The target was an FkbM family methyltransferase from Sulfolobus islandicus.

Target sequence: MIFTYGKTRIEVPPGYEFVYYATFIAGEWDFLKVRKSDMVLDAGAFIGDFTVKVAKKAKEVVAVEPLPWAFQLLKKNVEMNELKNVVLVNKALYDVDGVKVKISDEGTASKIGIEVETTTVESLGKFSVVKMDIEGAEGKLFERREWLSYVKQKSYTVKRT

Starting minibinder sequence: MKIVKRAEEEVKGSIVRIVLGKTARSTFVIAELNGNVFVFEAINGKLKNIGDVEITEEDKEILREALKKFVKENLGIEI

Predicted structure:
Amino acid sequence: MIFTYGKTRIEVPPGYEFVYYATFIAGEWDFLKVRKSDMVLDAGAFIGDFTVKVAKKAKEVVAVEPLPWAFQLLKKNVEMNELKNVVLVNKALYDVDGVKVKISDEGTASKIGIEVETTTVESLGKFSVVKMDIEGAEGKLFERREWLSYVKQKSYTVKRT
Amino acid sequence: MKIVKRAEEEVKGSIVRIVLGKTARSTFVIAELNGNVFVFEAINGKLKNIGDVEITEEDKEILREALKKFVKENLGIEI
């Protein structure tokens, strides 16, 4: 289904309509104030709801999504909105670059699933705004402090073992 | 953002397809009935209609019956 919010269009898969309403109507990420000077990391971009909402306000958005079917929708949503300042990364954000990890069809770590390559925040760039929703990998990334020195605003879900 | 559970209920010959979805901050119930998608936010022990589709009186009875057991068992919400 394709939703329209002002001039922004987003396609969501069946059963994921709540993603549109959470981001655009309820404003789940609106506490992140994106400005034209901001380099934005959208880690766990999913179908690109946050990315397409903020990209015209940002200097650049790097959108990271490991799950191939969600990445295809992310790409489609970026293209449909004619966004030129979005870098798309079909990898898993992790604390080690260039290794393989297995993820489920829902994007969580799994013994059964698809292999995806990892990347690090440092390999992607320096970011002033970071949205991170990557299901349990966040803790290891925050152990590496250098990339945090550029961050002015962040949001993440932390899960402890 | 994830789908937590899916269900299907038949009420008066109509099939209602139900999804429980969660984001970082919110919980949603999605109900599909006759090609219409109804979106509810679970907040303060209630379901709030936040979707764009108006609920007809006929659909309201069907949706309440289809959702009653599901939202009680999964969210502790009485409707």

Every structure and every effect on binding described here was predicted by computation, and none was measured.

In round 1, G21R gave a far worse predicted binder. Gly21, on the binder's second strand, had only grazed target Phe18. With arginine there, the binder could not be placed reliably on the target, so there were no new contacts to inspect. A plausible inference is that glycine left room for the target's aromatic ring and a long side chain did not. The starting design remained the incumbent, the best design so far.

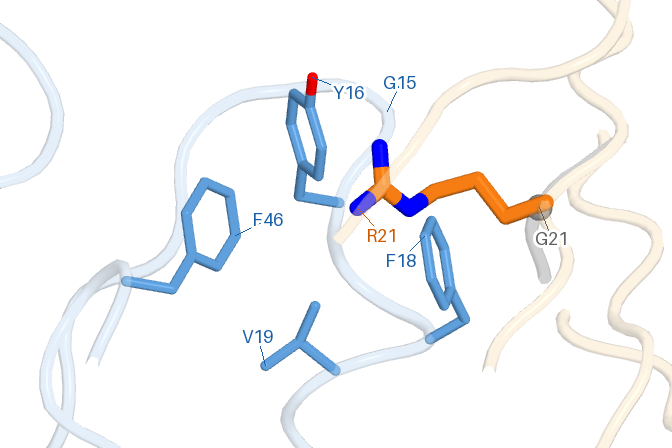
G21R is laid onto the earlier design's pose, with the old side chain in gray, the new one in orange and target residues, including Phe18, Val19 and Phe46, in blue. Throughout, dashed lines are the polar contacts of just the one model drawn; the description keeps to bonds found in a majority of the models.

After G51I in round 2, the binder was predicted to lose affinity relative to the incumbent. Isoleucine in this binder loop rested against target Tyr21, which glycine had scarcely reached, but neighboring binder Asp52 lost its side-chain hydrogen bond to the same tyrosine. The added packing apparently did not repay the disturbance to the loop.

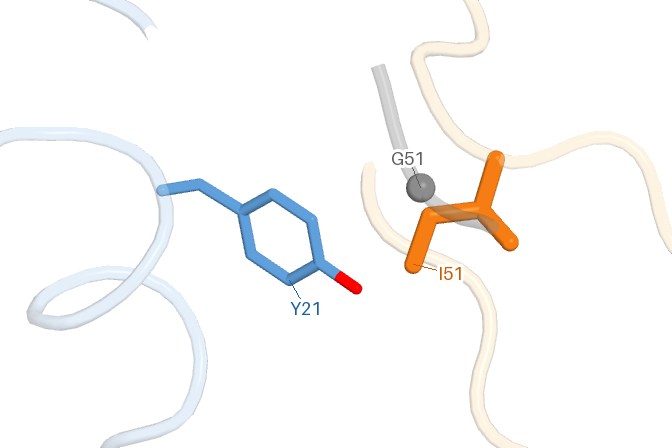
G51I is shown beside target Tyr21.

As a variant of the incumbent, the round 3 combination of K2L, V19I and R25K was a weaker predicted binder. On the binder's first strand, Leu2 removed a positive charge near target Lys159 and lay against target Arg160. On the second, Ile19 preserved valine's contact with target Gly15. Binder Lys25 still met target Glu28, but lacked arginine's hydrogen bond to that residue's backbone and its contact with target Phe31. Those losses may have outweighed the relief of repulsion, although the substitutions were not tested separately.

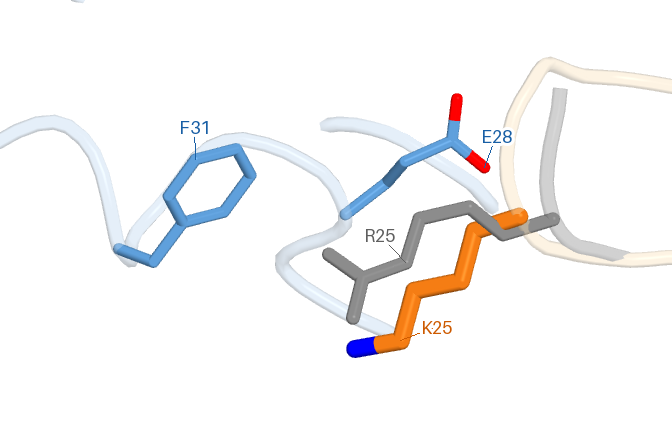
R25K is shown with target Glu28 and Phe31.

Edited by M1L, I3F and V37Y in round 4, the binder was expected to bind less strongly. Its Leu1 exchanged target Val19 for Phe46 and retained a backbone hydrogen bond to target Asp133. Its Phe3 found no stable partner, whereas isoleucine had covered target Gly15 and Tyr16, and its Tyr37 met target Met1 instead of Glu17. Binder Lys2 and Val4 gained contact with target Phe18, but the side-chain bond from binder Asp52 to target Tyr21 disappeared again. No single substitution could be blamed.

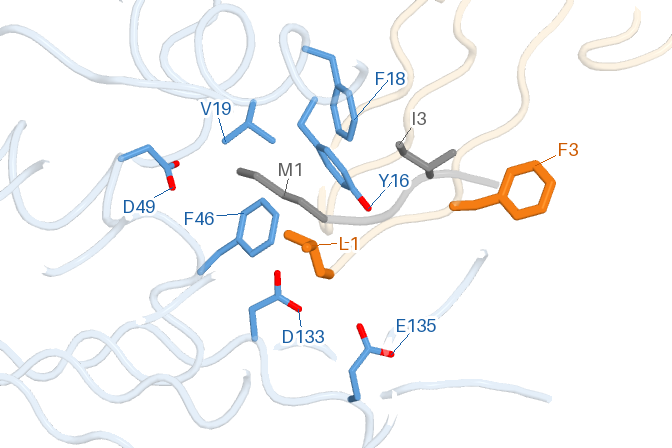
M1L and I3F are shown among target residues including Tyr16, Phe18, Phe46 and Asp133.

In round 5, the variant carrying K2I, I3L and T23I was compared with the incumbent, and its predicted binding was far worse. No dependable model of the complex emerged. Binder Thr23 had sat in a loop against target Phe18 while hydrogen bonding to target Glu28. Isoleucine has no hydroxyl to make that bond, which may have mattered, but the two changes on the first strand could also have contributed.

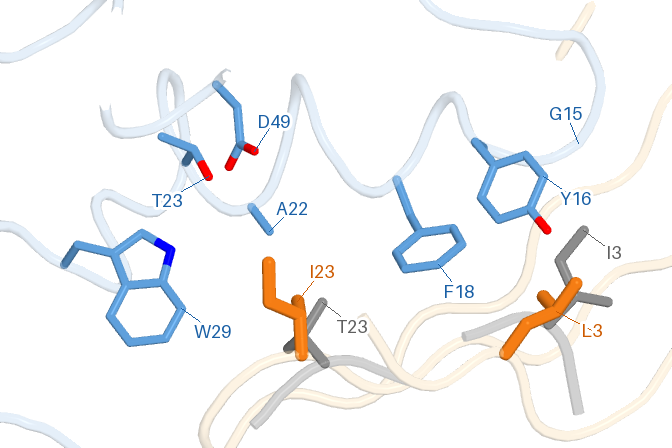
T23I and I3L are shown with target residues including Gly15, Tyr16, Phe18 and Ala22.

Round 6 introduced S26Q, with essentially no change in predicted binding. Serine on the binder's third strand had brushed target Glu28. The longer glutamine also approached target Ala22 and Ala26, but engaged none of the three firmly, and the substitution was not kept.

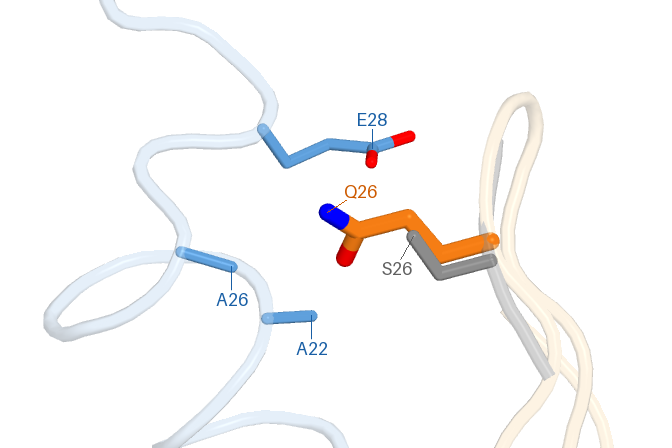
S26Q is shown near target Ala22, Ala26 and Glu28.

After R25K, V37A and D52Y in round 7, the binder showed a large computed loss in affinity. Its position on the target was too uncertain to interpret. All three original side chains had served the interface: Arg25 at target Glu28 and Phe31, Val37 at target Glu17, and Asp52 at target Tyr21. Replacing them together probably weakened several attachment points at once.

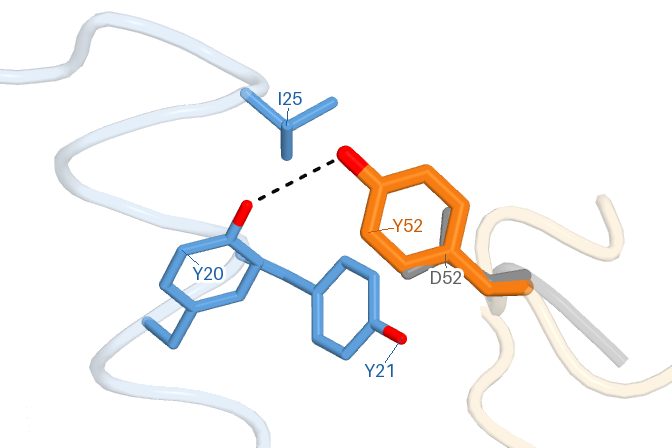
D52Y is shown with target Tyr20, Tyr21 and Ile25.

The R25F variant of round 8 was modelled as a stronger binder than the incumbent. Phenylalanine in this binder loop gave up arginine's hydrogen bond to the backbone of target Glu28, but lay against target Trp29 as well as Glu28 and Phe31. Elsewhere, binder Met1 gained contact with target Phe46, while backbone hydrogen bonds from binder Met1 to target Asp133 and from binder Ala24 to target Glu28 were lost. An aromatic ring beside two target aromatics seems to have been worth more than those bonds, perhaps because exposed polar groups can bond to water instead. This variant became the incumbent.

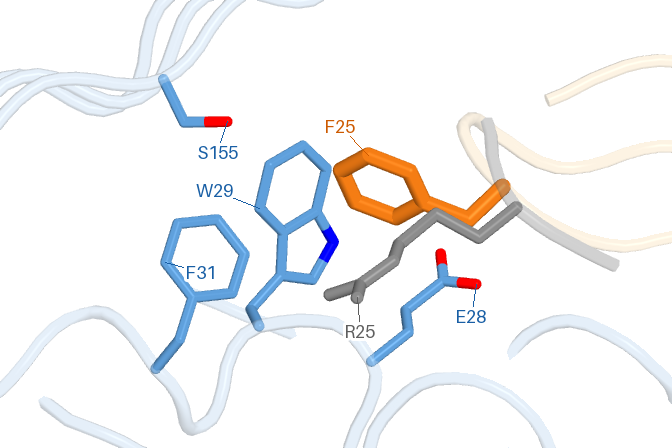
R25F is shown with target Glu28, Trp29, Phe31 and Ser155.

With E41M added in round 9, the binder was predicted to bind more strongly. Glutamate on its fourth strand had made no lasting contact, and methionine only skimmed target Ala26 and Glu28. Such light contacts hardly explain the gain, though removing a negative charge near target Glu28 may have helped. E41M was carried forward with R25F.

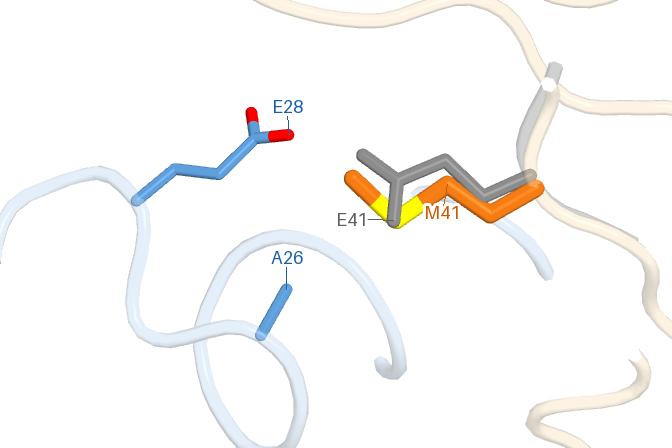
E41M is shown near target Ala26 and Glu28.

Round 10 set M1W, F25N and I50R together against the incumbent, and computed binding was judged far worse. Binder Trp1 spread across target Phe18, Val19, Ala22, Glu28 and Phe46, with hydrogen bonds to target Asp49 and, through its backbone, Asp133. However, binder Asn25 only grazed the aromatic patch that phenylalanine had covered, and binder Arg50 met target Ala26 where isoleucine had met Tyr21. The whole binder shifted, separating its Ile3 from target Gly15, its Thr23 from target Phe18 and its Ala24 from target Trp29. One richly connected residue apparently could not compensate for disruption elsewhere.

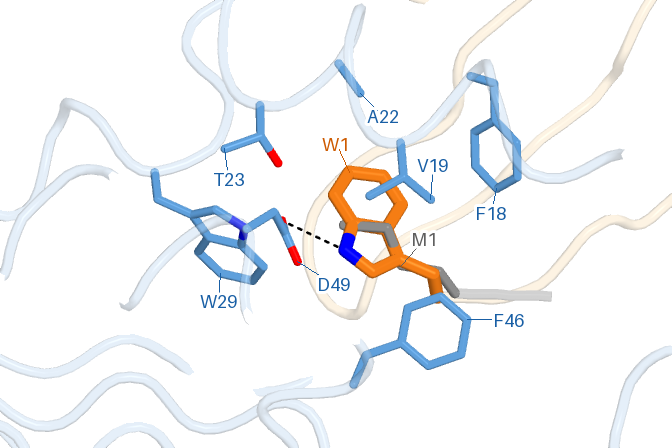
M1W is shown among target residues including Phe18, Val19, Ala22, Phe46 and Asp49.

In round 11, M1P, I30T and I43V gave a better predicted binder. At the binder's N terminus, proline retained methionine's contacts with target Val19 and Phe46 and added Phe18. Thr30 on the third strand touched target Phe18 as isoleucine had, while position 43 on the fourth had no persistent contact before or after. A compact ring fitting a hydrophobic cluster is a reasonable explanation, but the gain belonged to the three substitutions jointly. All three entered the incumbent.

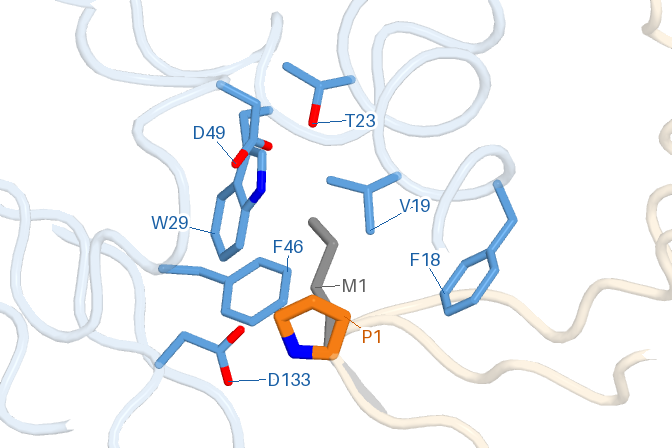
M1P is shown among target residues including Phe18, Val19 and Phe46.

After F25R, F28Y and G51L in round 12, predicted affinity fell below the incumbent's. Binder Arg25 recovered its bond to the backbone of target Glu28 and still touched Trp29 and Phe31. Tyr28, on the binder's third strand, kept phenylalanine's contacts with target Phe18 and Ala22 and added a hydrogen bond to target Glu28. Binder Leu51 leaned on target Tyr21, while binder Asp52 lost its bond to that residue, echoing round 2. Reversing R25F and enlarging Gly51 were therefore both plausible causes, leaving the effect of F28Y unresolved.

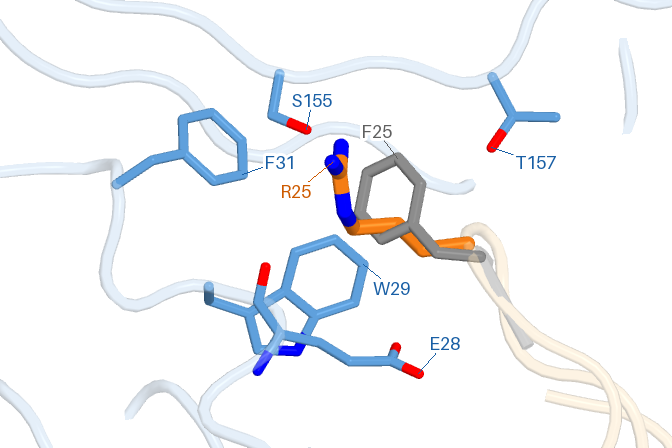
F25R is shown with target residues including Glu28, Trp29 and Phe31.

Edited by A24L in round 13, the binder was expected to bind about as strongly as before. Leucine in this loop maintained alanine's contact with target Trp29 and extended to Thr157. Binder Val19 gained contact with target Gly15 and binder Ser26 bonded to target Glu28, but binder Thr23 parted from target Ala22. The site seemed to accept extra bulk without rewarding it, and alanine stayed.

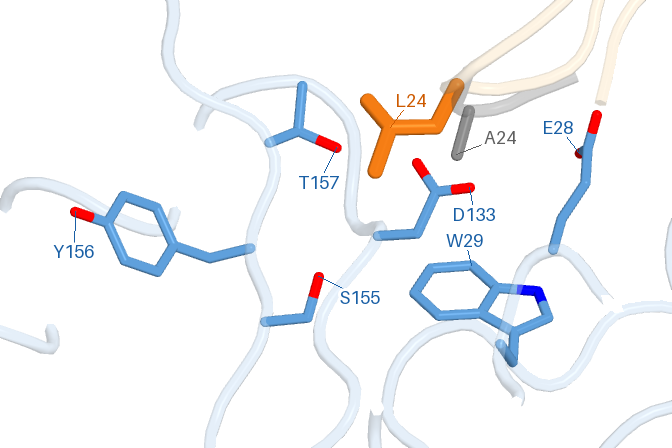
A24L is shown with target residues including Glu28, Trp29 and Thr157.

In round 14, the V37I variant was compared with the incumbent, and its modelled binding was roughly equivalent. The slightly larger side chain on the binder's fourth strand reached target Met1 as well as Glu17, while binder Thr30 lost contact with target Phe18. These small changes may have cancelled, and valine was retained.

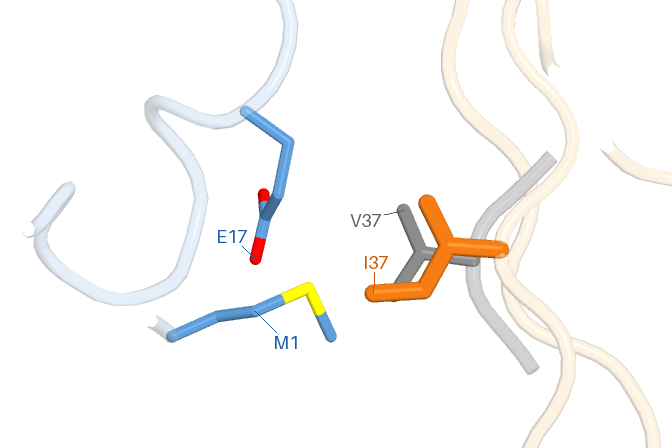
V37I is shown with target Met1 and Glu17.

Round 15 brought K22E and no appreciable change in predicted binding. Lysine and glutamate alike made only glancing contact with target Phe18 from the binder's second strand, suggesting that charge mattered little here. The incumbent stood.

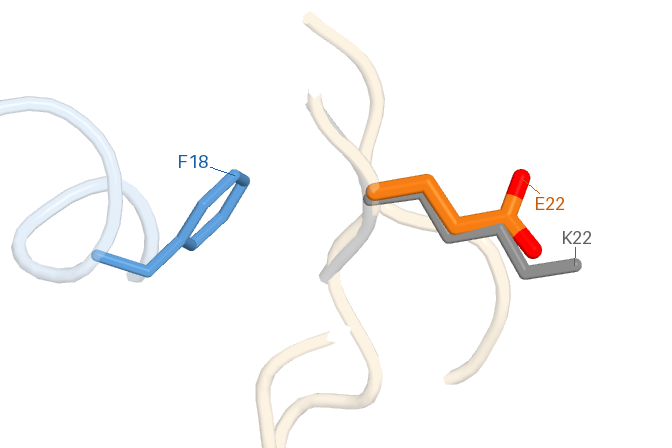
K22E is shown beside target Phe18.

After K22R in round 16, computed affinity was about level with the incumbent's. Arginine skirted target Phe18 just as lysine had, and a contact gained between binder Val19 and target Gly15 brought no evident benefit. Long side chains of either charge thus appeared interchangeable at this position, and lysine remained.

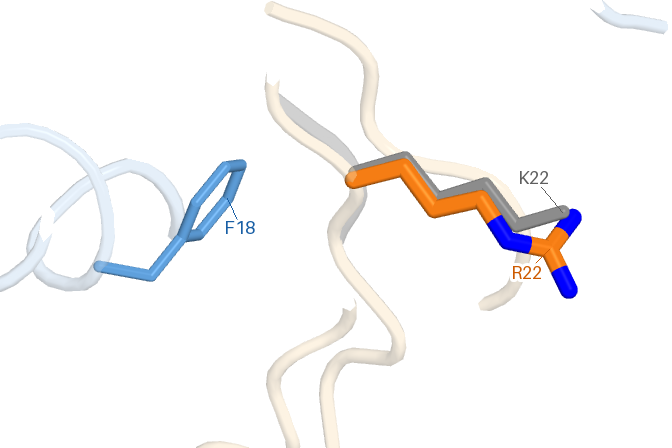
K22R is shown beside target Phe18.

As a variant of the incumbent, K2R in round 17 was predicted to be about equally effective. Binder Lys2 had by now been lying loosely beside target Tyr16 and Phe18, whereas arginine sat near the positive charges of target Lys159 and Arg160. Any repulsion was apparently minor, and the substitution was not adopted.

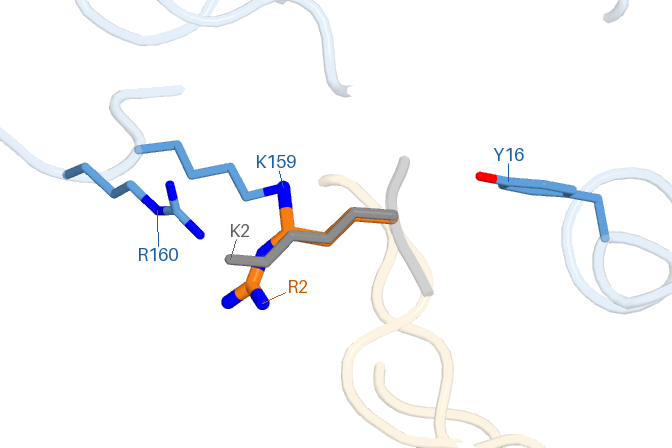
K2R is shown with target Tyr16, Lys159 and Arg160.

With I3S, G21Y and F28Y in round 18, the binder was predicted to bind far less strongly. Its small, polar Ser3 lost isoleucine's hold on target Gly15, Tyr16 and Phe18. Binder Tyr21 pressed against target Phe18, while binder Thr23 lost contact with target Phe18 and Ala22, and binder Pro1 with target Val19. Binder Tyr28 again bonded to target Glu28 without rescuing the design. Lost packing at position 3 and crowding at position 21 would both fit earlier rounds, but their shares could not be separated.

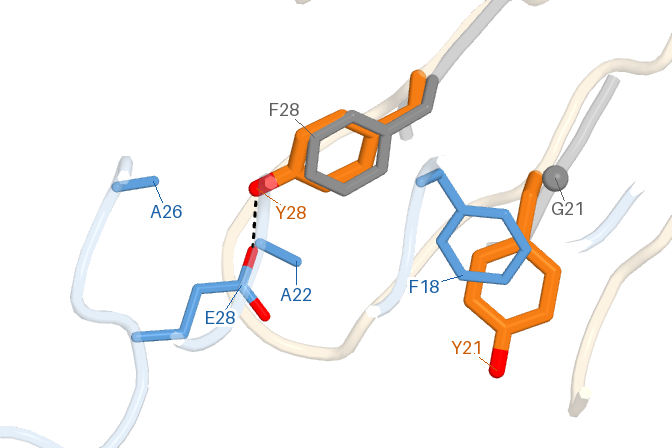
F28Y and G21Y are shown with target Phe18, Ala22, Ala26 and Glu28.

The best design overall was the incumbent from round 11, carrying M1P, R25F, I30T, E41M and I43V. Its interface was modelled with confidence, and its predicted binding was far better than that of the starting design.

Final sequence: PKIVKRAEEEVKGSIVRIVLGKTAFSTFVTAELNGNVFVFMAVNGKLKNIGDVEITEEDKEILREALKKFVKENLGIEI

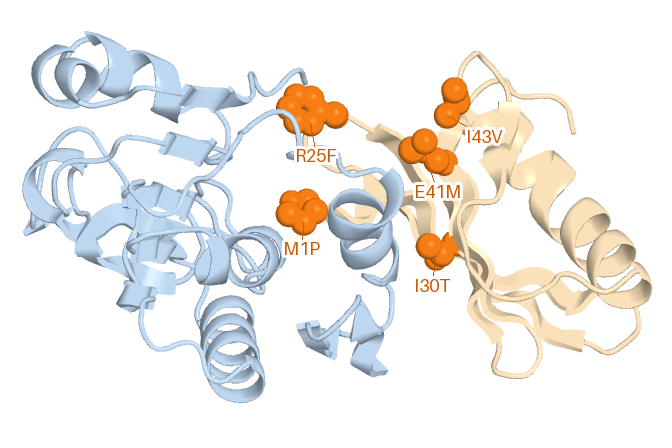
The whole final complex is shown with the target in pale blue, the binder in pale orange and the side chains that differ from the start as orange spheres.

The predictions favored a binder that covered the target's exposed aromatic residues with well-fitted, mostly nonpolar side chains. Target Phe18 was the center of the site, surrounded by binder Pro1, Ile3, Thr23, Phe28, Thr30 and Val39. The clearest preferences, each isolated by a single substitution, were for an aromatic ring at binder position 25, against target Trp29 and Phe31, and for neutral methionine over glutamate at position 41. Binder Val39 and Ile50 supplied aliphatic packing against target Tyr21, and valine or isoleucine at position 37 served at target Glu17. Two polar side chains completed the interface, with binder Thr23 bonding to target Glu28 and binder Asp52 to target Tyr21.

The predictions disfavored bulky replacements for binder Gly21 and Gly51. Replacing binder Ile3, Thr23, Phe28, Ile50 or Asp52 also accompanied losses, although only in combination with other substitutions. Single changes at binder positions 2, 22, 24, 26 and 37 made little difference. Additional contacts and hydrogen bonds were no guarantee of better predicted binding, particularly when they came at the expense of existing ones.